# Editing a minibinder against Sjogrens syndrome scleroderma autoantigen 1

The target was Sjogrens syndrome scleroderma autoantigen 1 from Thermofilaceae, or possibly one domain of it.

Target sequence: MAKDEKELLSKMASLLKSGATMLDMMCPTCKVPLFKLKSGEVVCPKCGQRFVIVSSDEEESRVKADMVLSSLEQAAVQKINSLIMSLSTSETFEELTEIGRALITLLQVIQLSRQIRGAEKGVAEKGK

Starting minibinder: SEEEPEVEEVSPEERAYYDRQYRELGYRIIIAVREREGGYLIVKYIDPNGEVRWAAERYRPLQ

The two are predicted to dock like this:
Amino acid sequence: MAKDEKELLSKMASLLKSGATMLDMMCPTCKVPLFKLKSGEVVCPKCGQRFVIVSSDEEESRVKADMVLSSLEQAAVQKINSLIMSLSTSETFEELTEIGRALITLLQVIQLSRQIRGAEKGVAEKGK
Amino acid sequence: SEEEPEVEEVSPEERAYYDRQYRELGYRIIIAVREREGGYLIVKYIDPNGEVRWAAERYRPLQ
Repeated sequence: MAKDEKELLSKMASLLKSGATMLDMMCPTCKVPLFKLKSGEVVCPKCGQRFVIVSSDEEESRVKADMVLSSLEQAAVQKINSLIMSLSTSETFEELTEIGRALITLLQVIQLSRQIRGAEKGVAEKGK
Repeated sequence: SEEEPEVEEVSPEERAYYDRQYRELGYRIIIAVREREGGYLIVKYIDPNGEVRWAAERYRPLQ
């Protein structure tokens, strides 16, 4: 572990011990997470600069949800690719039917995820 | 004015456990550290979009 990285991590641990909360926001200069102190101040653990946060908890929650749905779509696509290989080697109607059912389910997962993300993206674009 | 806590990387067993949990969500851990004397676990990771993210939580040893 590099000396500078160890110092940063030790500072973060110190802030957490004092009751600060790590935010899902980065210092624009240092590219490390900001910390909200018990006082309400937001500080960078590397440069010590104080910041004013203008984003809402609802926006932060929305971003997290979108990241989870993106990961779900990627996993579903990978499973579909695996099932395509199984489809190529299947020789019975029973196997083909089960593979087909799984494929339909995975496509529906992707479709629903994209519909949810499209609705949220439309809201975000209007606000942007 | 107090001394900064000493941190260390989690054990290889703990790192393997966290790697499995994070990989299931499409994340990849860059580094996972904890305070030597208990306290917090701090994780730097890459999300599915390739962006660097951080997490912190109370450190709990594996059972």

Every structure and every effect on binding described here was computed, and none was measured.

## Mutant 1: I42E

The binder's Ile42, on strand 3, sat against target Leu9, Met12, Ala13 and Leu16. I42E was predicted to be severely harmful compared with the starting design, which remained the reference, the best design so far and the basis for the next mutant. No reliable binding arrangement emerged, probably because a carboxylate would have to shed its water among nonpolar side chains with no charge to compensate.

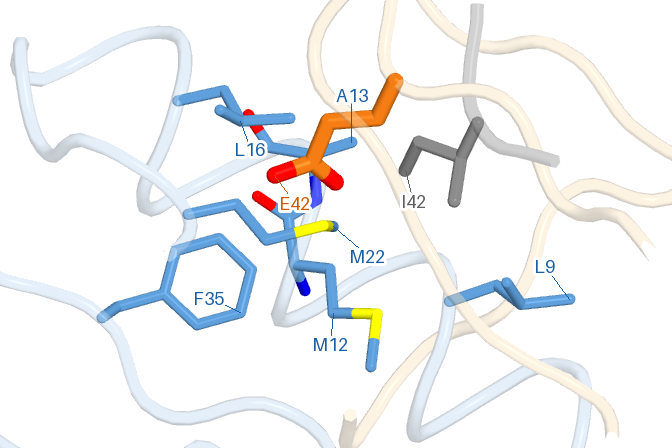
I42E overlaid on the reference pose, with the old side chain gray, the new one orange, and target residues including Leu9, Met12, Ala13 and Leu16 blue. The close-ups each come from a single predicted structure, whose polar contacts are dashed; only those that persist from model to model count as bonds in the text.

## Mutant 2: E35H

On binder strand 2, E35H replaced a glutamate that lay against target Ala13 and formed a salt bridge with target Lys17. The edit was computed to be unfavorable and was dropped. The binder could not be placed with confidence. Histidine is mostly neutral, so losing the negative charge beside that lysine was a plausible cause.

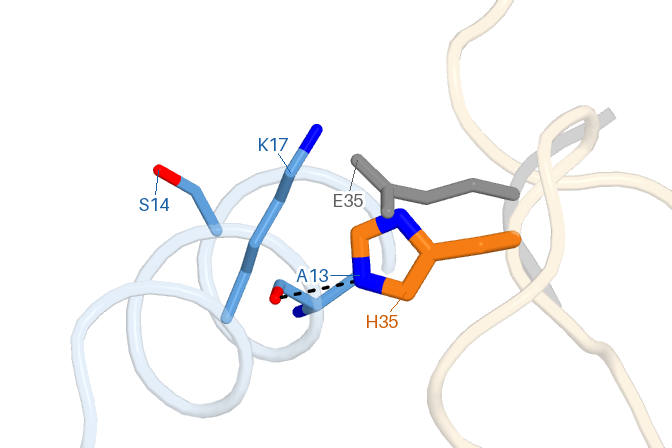
E35H beside target Ala13, Ser14 and Lys17.

## Mutant 3: R53V

Arg53, on binder strand 4, only grazed target Asp24. Replacing it through R53V was predicted to be harmful, and the reference stood. The valine made no lasting target contact, although binder Val33 picked up target Met1. The arginine may have supplied a loose electrostatic attraction to the aspartate.

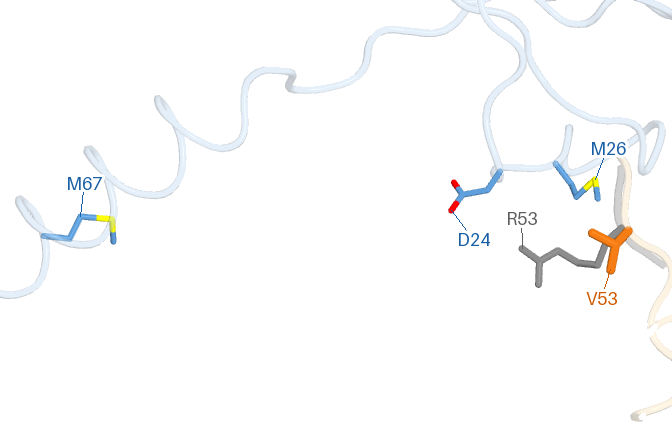
R53V with target Asp24, Met26 and Met67.

## Mutant 4: N49A

N49A trimmed a binder loop asparagine that had no persistent contact with the target. It was predicted to be harmless, but brought no gain and was not kept. The alanine was equally uninvolved. Binder Val33 again reached target Met1, suggesting that this contact alone counted for little.

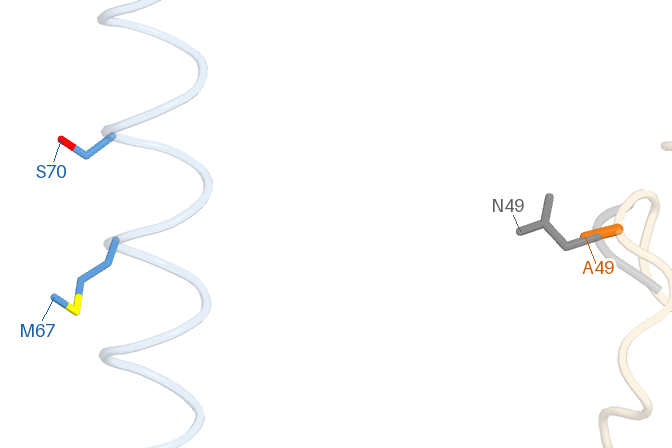
N49A with target Met67 and Ser70.

## Mutant 5: E35D

E35D took one methylene out of the strand 2 glutamate that met target Ala13 and paired with target Lys17. This was computed to be favorable, and the mutant became the reference.

The aspartate only brushed those residues, but target Lys17 gained a salt bridge with binder Glu37 and packing from binder Pro5 and Tyr40. The shorter acid probably let the lysine settle among these neighbors while preserving the negative charge that histidine had removed.

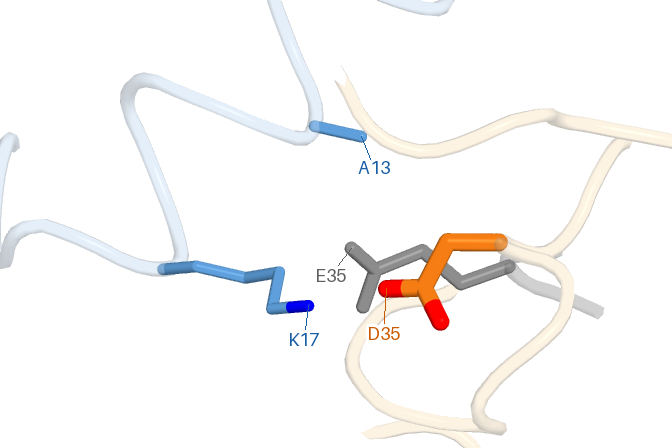
E35D next to target Ala13 and Lys17.

## Mutant 6: I42M and V52L

I42M changed the binder residue facing target Leu9, Met12, Ala13 and Leu16, while V52L enlarged a strand 4 valine that skimmed target Met26. Together they were predicted to be very harmful, and neither was retained.

Both new side chains kept the old contacts, which left the loss unexplained. Flexible methionine might fit less well than compact, β-branched isoleucine, but the two edits were not separated.

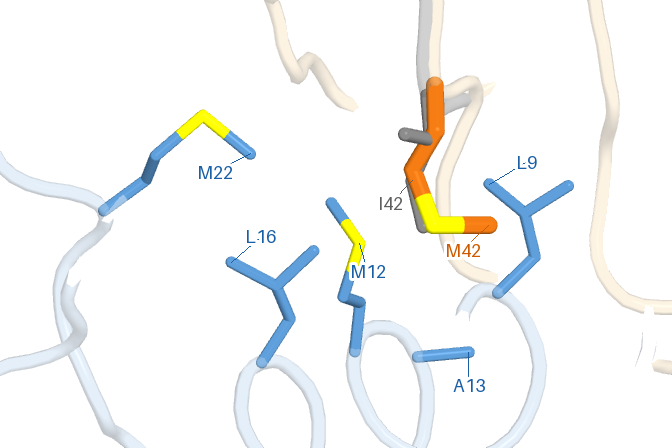
I42M among target Leu9, Met12, Ala13, Leu16 and Met22.

## Mutant 7: E4L

In the binder's N-terminal loop, Glu4 made glancing contact with target Glu7, Ser10, Lys11 and Ser14. E4L was predicted to be helpful and joined E35D in the reference.

The leucine rested against target Ser10 and Lys11. Even a polar helix face offers nonpolar surface, such as the methylenes of lysine, and leucine likely covered it. Removing an acid near target Glu7 may also have eased repulsion.

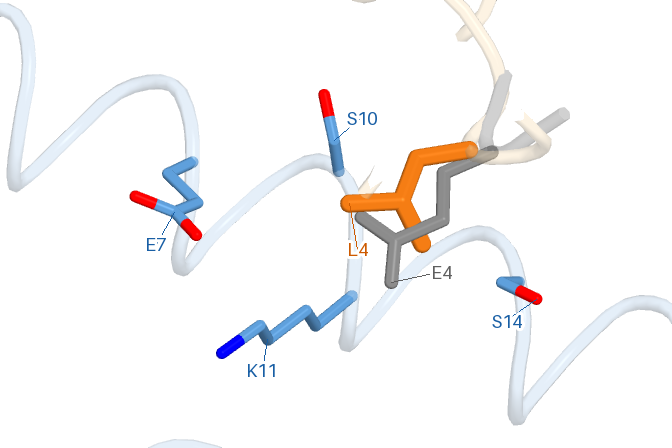
E4L alongside target Glu7, Ser10, Lys11 and Ser14.

## Mutant 8: I42Y

I42Y put an aromatic ring where the binder's isoleucine nestled among target Leu9, Met12, Ala13 and Leu16. The result was computed to be strongly unfavorable, so isoleucine stayed. The modelling found no trustworthy complex. Tyrosine was probably too bulky for the space between the binder's sheet and the target helix.

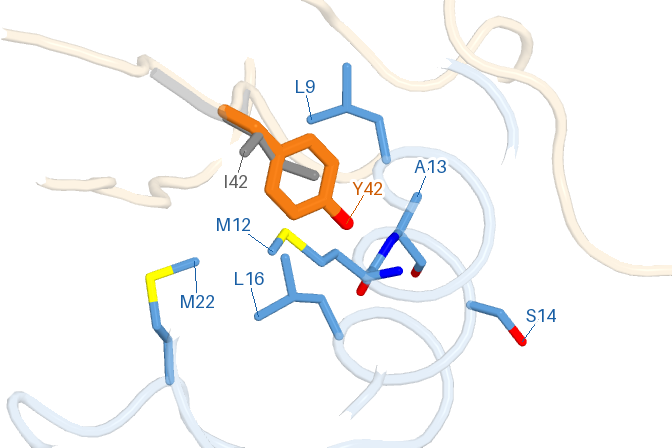
I42Y superimposed on the reference pose, near target Leu9, Met12, Ala13 and Leu16.

## Mutant 9: I42H and A55Q

I42H replaced the same central isoleucine, and A55Q lengthened a strand 4 alanine lying at the fringe of target Met22. The pair was predicted to be highly harmful and was discarded. The binder's position became uncertain. A polar ring in the hydrophobic patch would fit the earlier losses at binder position 42, though the glutamine could have contributed.

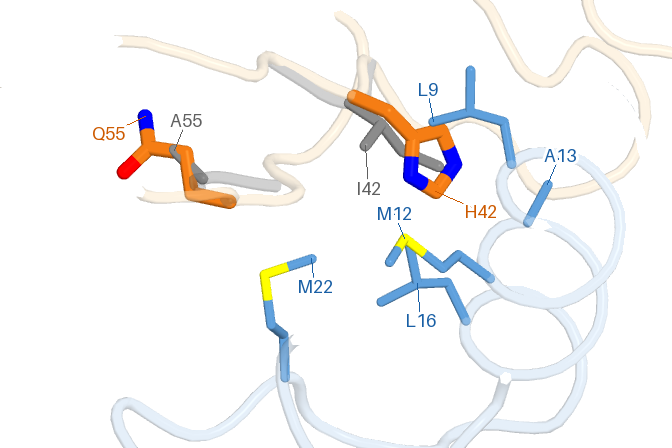
I42H and A55Q overlaid on the reference pose, with target Leu9, Met12, Ala13, Leu16 and Met22.

## Mutant 10: L4Q and K44L

Binder Leu4 leaned on target Ser10 and Lys11, and binder Lys44, on strand 3, formed a salt bridge with target Glu5. Combining L4Q with K44L was computed to be very unfavorable, leaving the reference unchanged. There was no dependable pose to inspect. A hydrophobic contact and a charge pair had been given up at once, and either or both could have mattered.

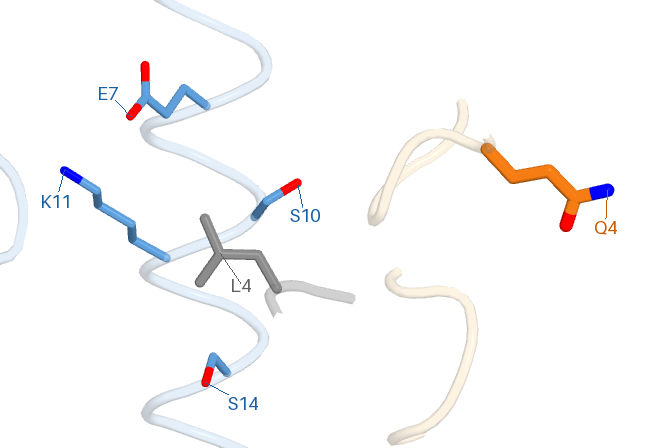
L4Q placed on the reference pose, beside target Glu7, Ser10, Lys11 and Ser14.

## Mutant 11: L4F

L4F exchanged the loop leucine lying on target Ser10 and Lys11 for a larger hydrophobic residue. It was predicted to be harmful, and leucine was retained. Phenylalanine reached the same residues, so the contacts gave no explanation. Perhaps its flat, rigid ring followed the helix surface less closely.

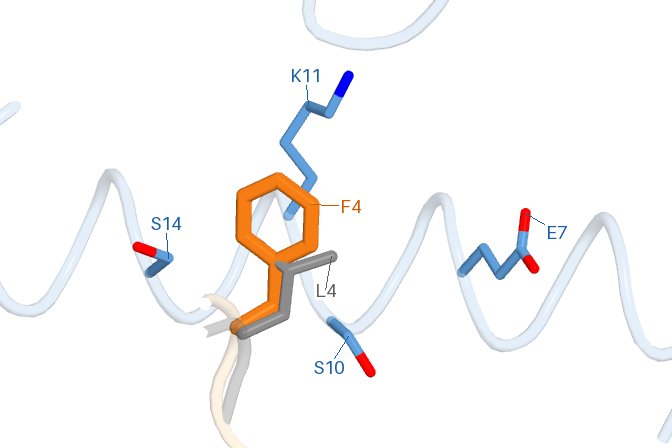
L4F with target Glu7, Ser10, Lys11 and Ser14.

## Mutant 12: I31T

Ile31, on binder strand 2, rested against target Met1. The edit I31T was computed to be roughly neutral and was not adopted. Threonine instead made faint contact with target Glu5 and Leu9. It preserved the β-branching that suits a strand, and packing against the target's N-terminus from here seemed dispensable.

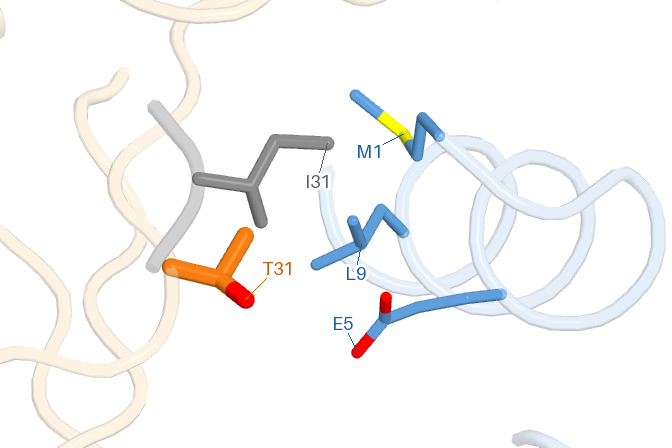
I31T near target Met1, Glu5 and Leu9.

## Mutant 13: E9D and V33M

E9D shortened a binder strand 1 glutamate that just reached target Met1, and V33M lengthened a strand 2 valine seated against target Met1 and Leu9. This combination was predicted to be severely harmful and was set aside.

The aspartate lost touch with the target, and the methionine kept only target Leu9. The binder shifted: its Val7 met target Lys6, its Trp54 met target Leu8, and its Ile31 left target Met1. The longer methionine may have displaced the sheet, although neither edit was tested alone.

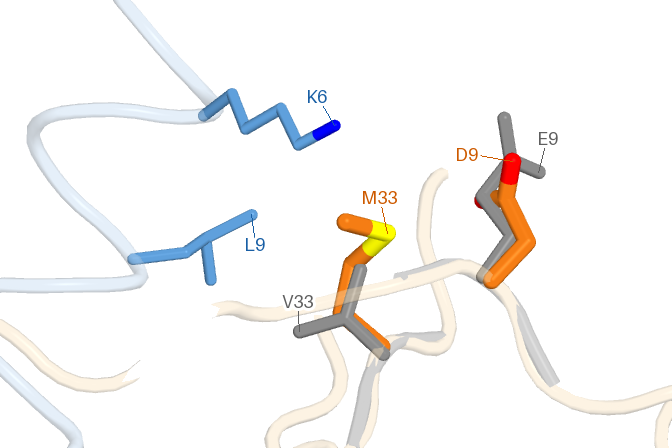
V33M and E9D with target Lys6 and Leu9, the old binder superimposed on the new pose.

## Mutant 14: Y40F

In the current reference, binder Tyr40 on strand 3 lay against target Leu16. Removing its hydroxyl with Y40F was predicted to be harmless, without enough benefit to change the reference. Phenylalanine contacted both Leu16 and Lys17 of the target, suggesting that the ring did the work and the hydroxyl was optional.

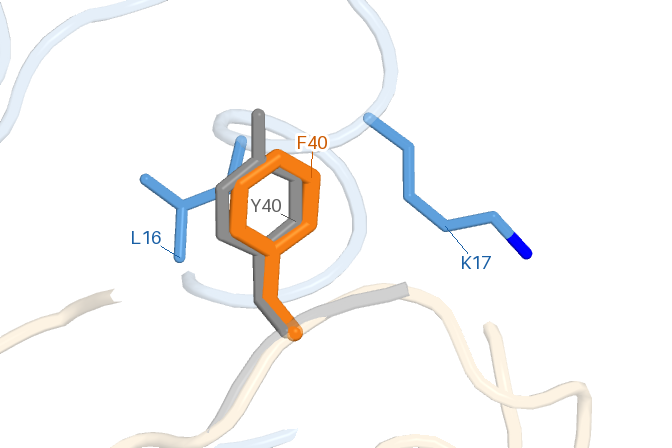
Y40F beside target Leu16 and Lys17.

## Mutant 15: L4S

L4S substituted a small polar residue for the binder leucine covering target Ser10 and Lys11. The edit was computed to be strongly unfavorable and went no further. Serine retained only a light touch on target Ser10, presumably lacking both the reach and the nonpolar surface of leucine.

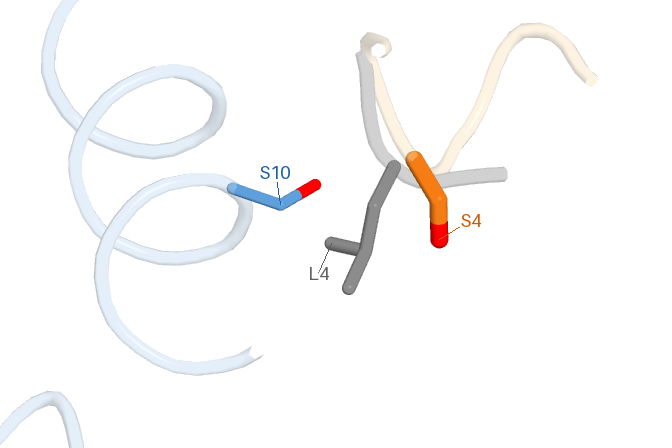
L4S near target Ser10, with the old binder overlaid on the new pose.

## Mutant 16: V52I

V52I added one carbon to the strand 4 valine at the edge of target Met26. It was predicted to be harmless, and the reference stayed as it was. Isoleucine made the same marginal contact. Elsewhere, binder Asp35 formed a salt bridge with target Lys17, with no evident net benefit.

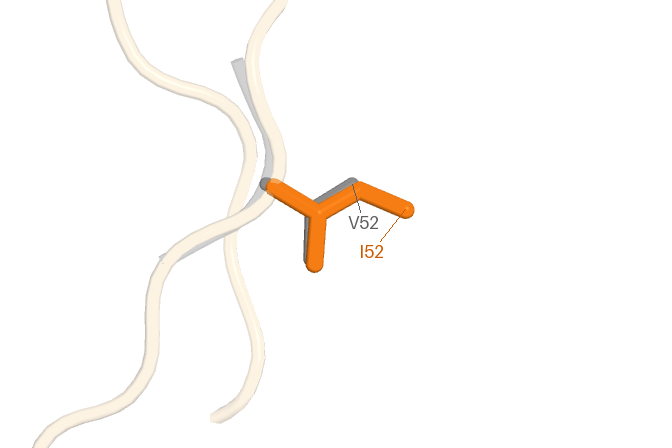
V52I, with no target residue close enough to be drawn.

## Mutant 17: E6D

Glu6, in the binder's N-terminal loop, lightly touched target Lys6 and Ser10. Shortening it through E6D was computed to be about neutral, so glutamate remained. The aspartate formed a salt bridge with target Lys6, which binder Val7 also contacted. Surface ion pairs often gain little over hydration, which may explain the indifference.

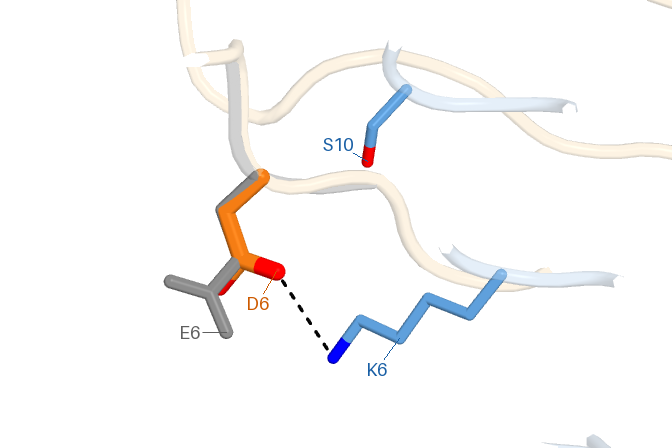
E6D with target Lys6 and Ser10.

## Mutant 18: L25K and Y40W

L25K changed a leucine on binder helix 1 that had no stable target contact, while Y40W enlarged the ring lying on target Leu16. The pair was predicted to be helpful, and both edits entered the reference.

The new lysine stayed off the interface, and tryptophan spanned target Leu16 and Lys17. Phenylalanine had reached both without benefit, so any gain here may have come from the broader indole. The lysine could also have helped the binder's own helix, and the credit could not be divided.

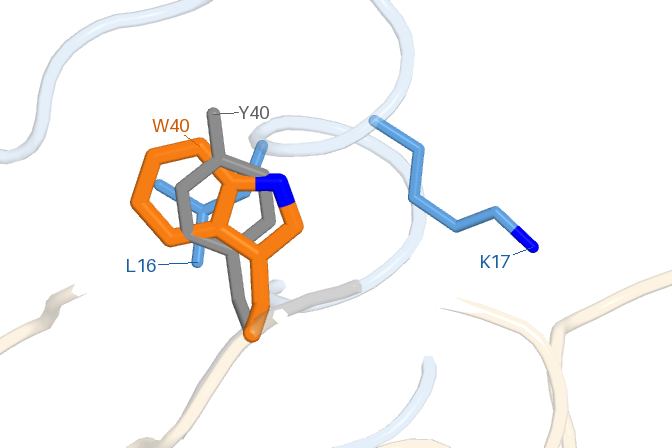
Y40W against target Leu16 and Lys17.

## Mutant 19: E2R and V52D

E2R reversed the charge of a binder loop residue with no regular target partner, and V52D put an acid in place of the valine bordering target Met26. Together they were predicted to be harmless, but were not carried forward.

Neither new residue engaged the target. Binder Asp35 gained a salt bridge with target Lys17, while binder Lys44 lost its bridge to target Glu5. These changes may have offset each other, or both may have been minor.

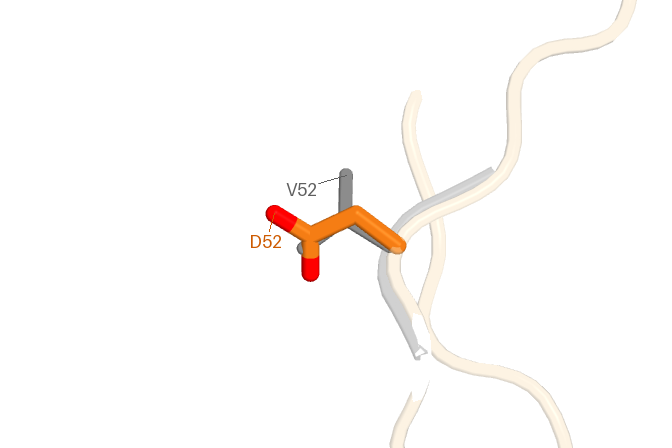
V52D, with no target residue within drawing distance.

## The final design

The best design was mutant 18, carrying E4L, L25K, E35D and Y40W. It was computed to be far more favorable than the start, with a confidently predicted interface.

Final sequence: SEELPEVEEVSPEERAYYDRQYREKGYRIIIAVRDREGGWLIVKYIDPNGEVRWAAERYRPLQ

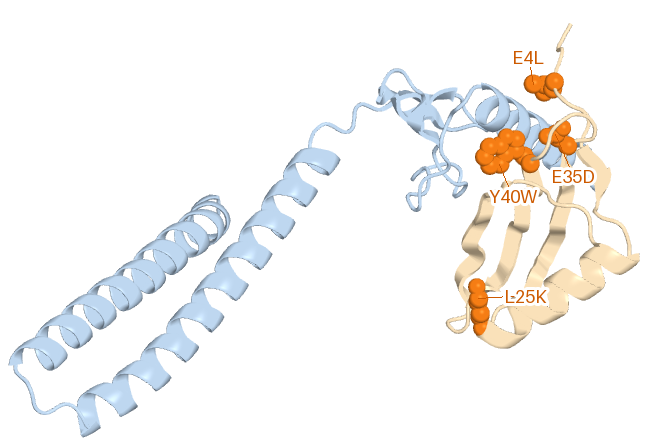
The final complex, with the target pale blue, the binder pale orange and the side chains that differ from the start as orange spheres.

## What this target wants from a binder

The predictions favored a hydrophobic sheet face laid across target Leu9, Met12, Ala13 and Leu16, with a compact isoleucine at binder position 42. Every mutant that replaced it fared far worse, although methionine and histidine came with second edits. Around it, binder Val7 and Val33 met target Leu9, binder Trp54 covered target Leu9, Met12, Met22 and Pro33, and binder Ala56 met target Leu16 and Met22. Binder Pro5 lay along the helix and made a backbone hydrogen bond to target Ser10. Of these surrounding residues only Val33 was edited, so the case for the others rested on modelled contacts.

At the rim, the predictions favored leucine at binder position 4 against target Ser10 and Lys11, and an aromatic at position 40 over target Leu16 and Lys17, best as tryptophan accompanied by L25K. They also favored a short acid at position 35, with binder Glu37 pairing with target Lys17. Binder Glu6 and Lys44 added salt bridges to target Lys6 and Glu5, respectively, though gaining a salt bridge did not reliably improve a design.

The predictions argued against charge or bulk at binder position 42, serine or phenylalanine at 4, histidine at 35 and valine at 53, and more tentatively against a longer side chain at 33. Binder positions 2, 6, 31, 49 and 52 tolerated at least one substitution and looked like the safest places to vary.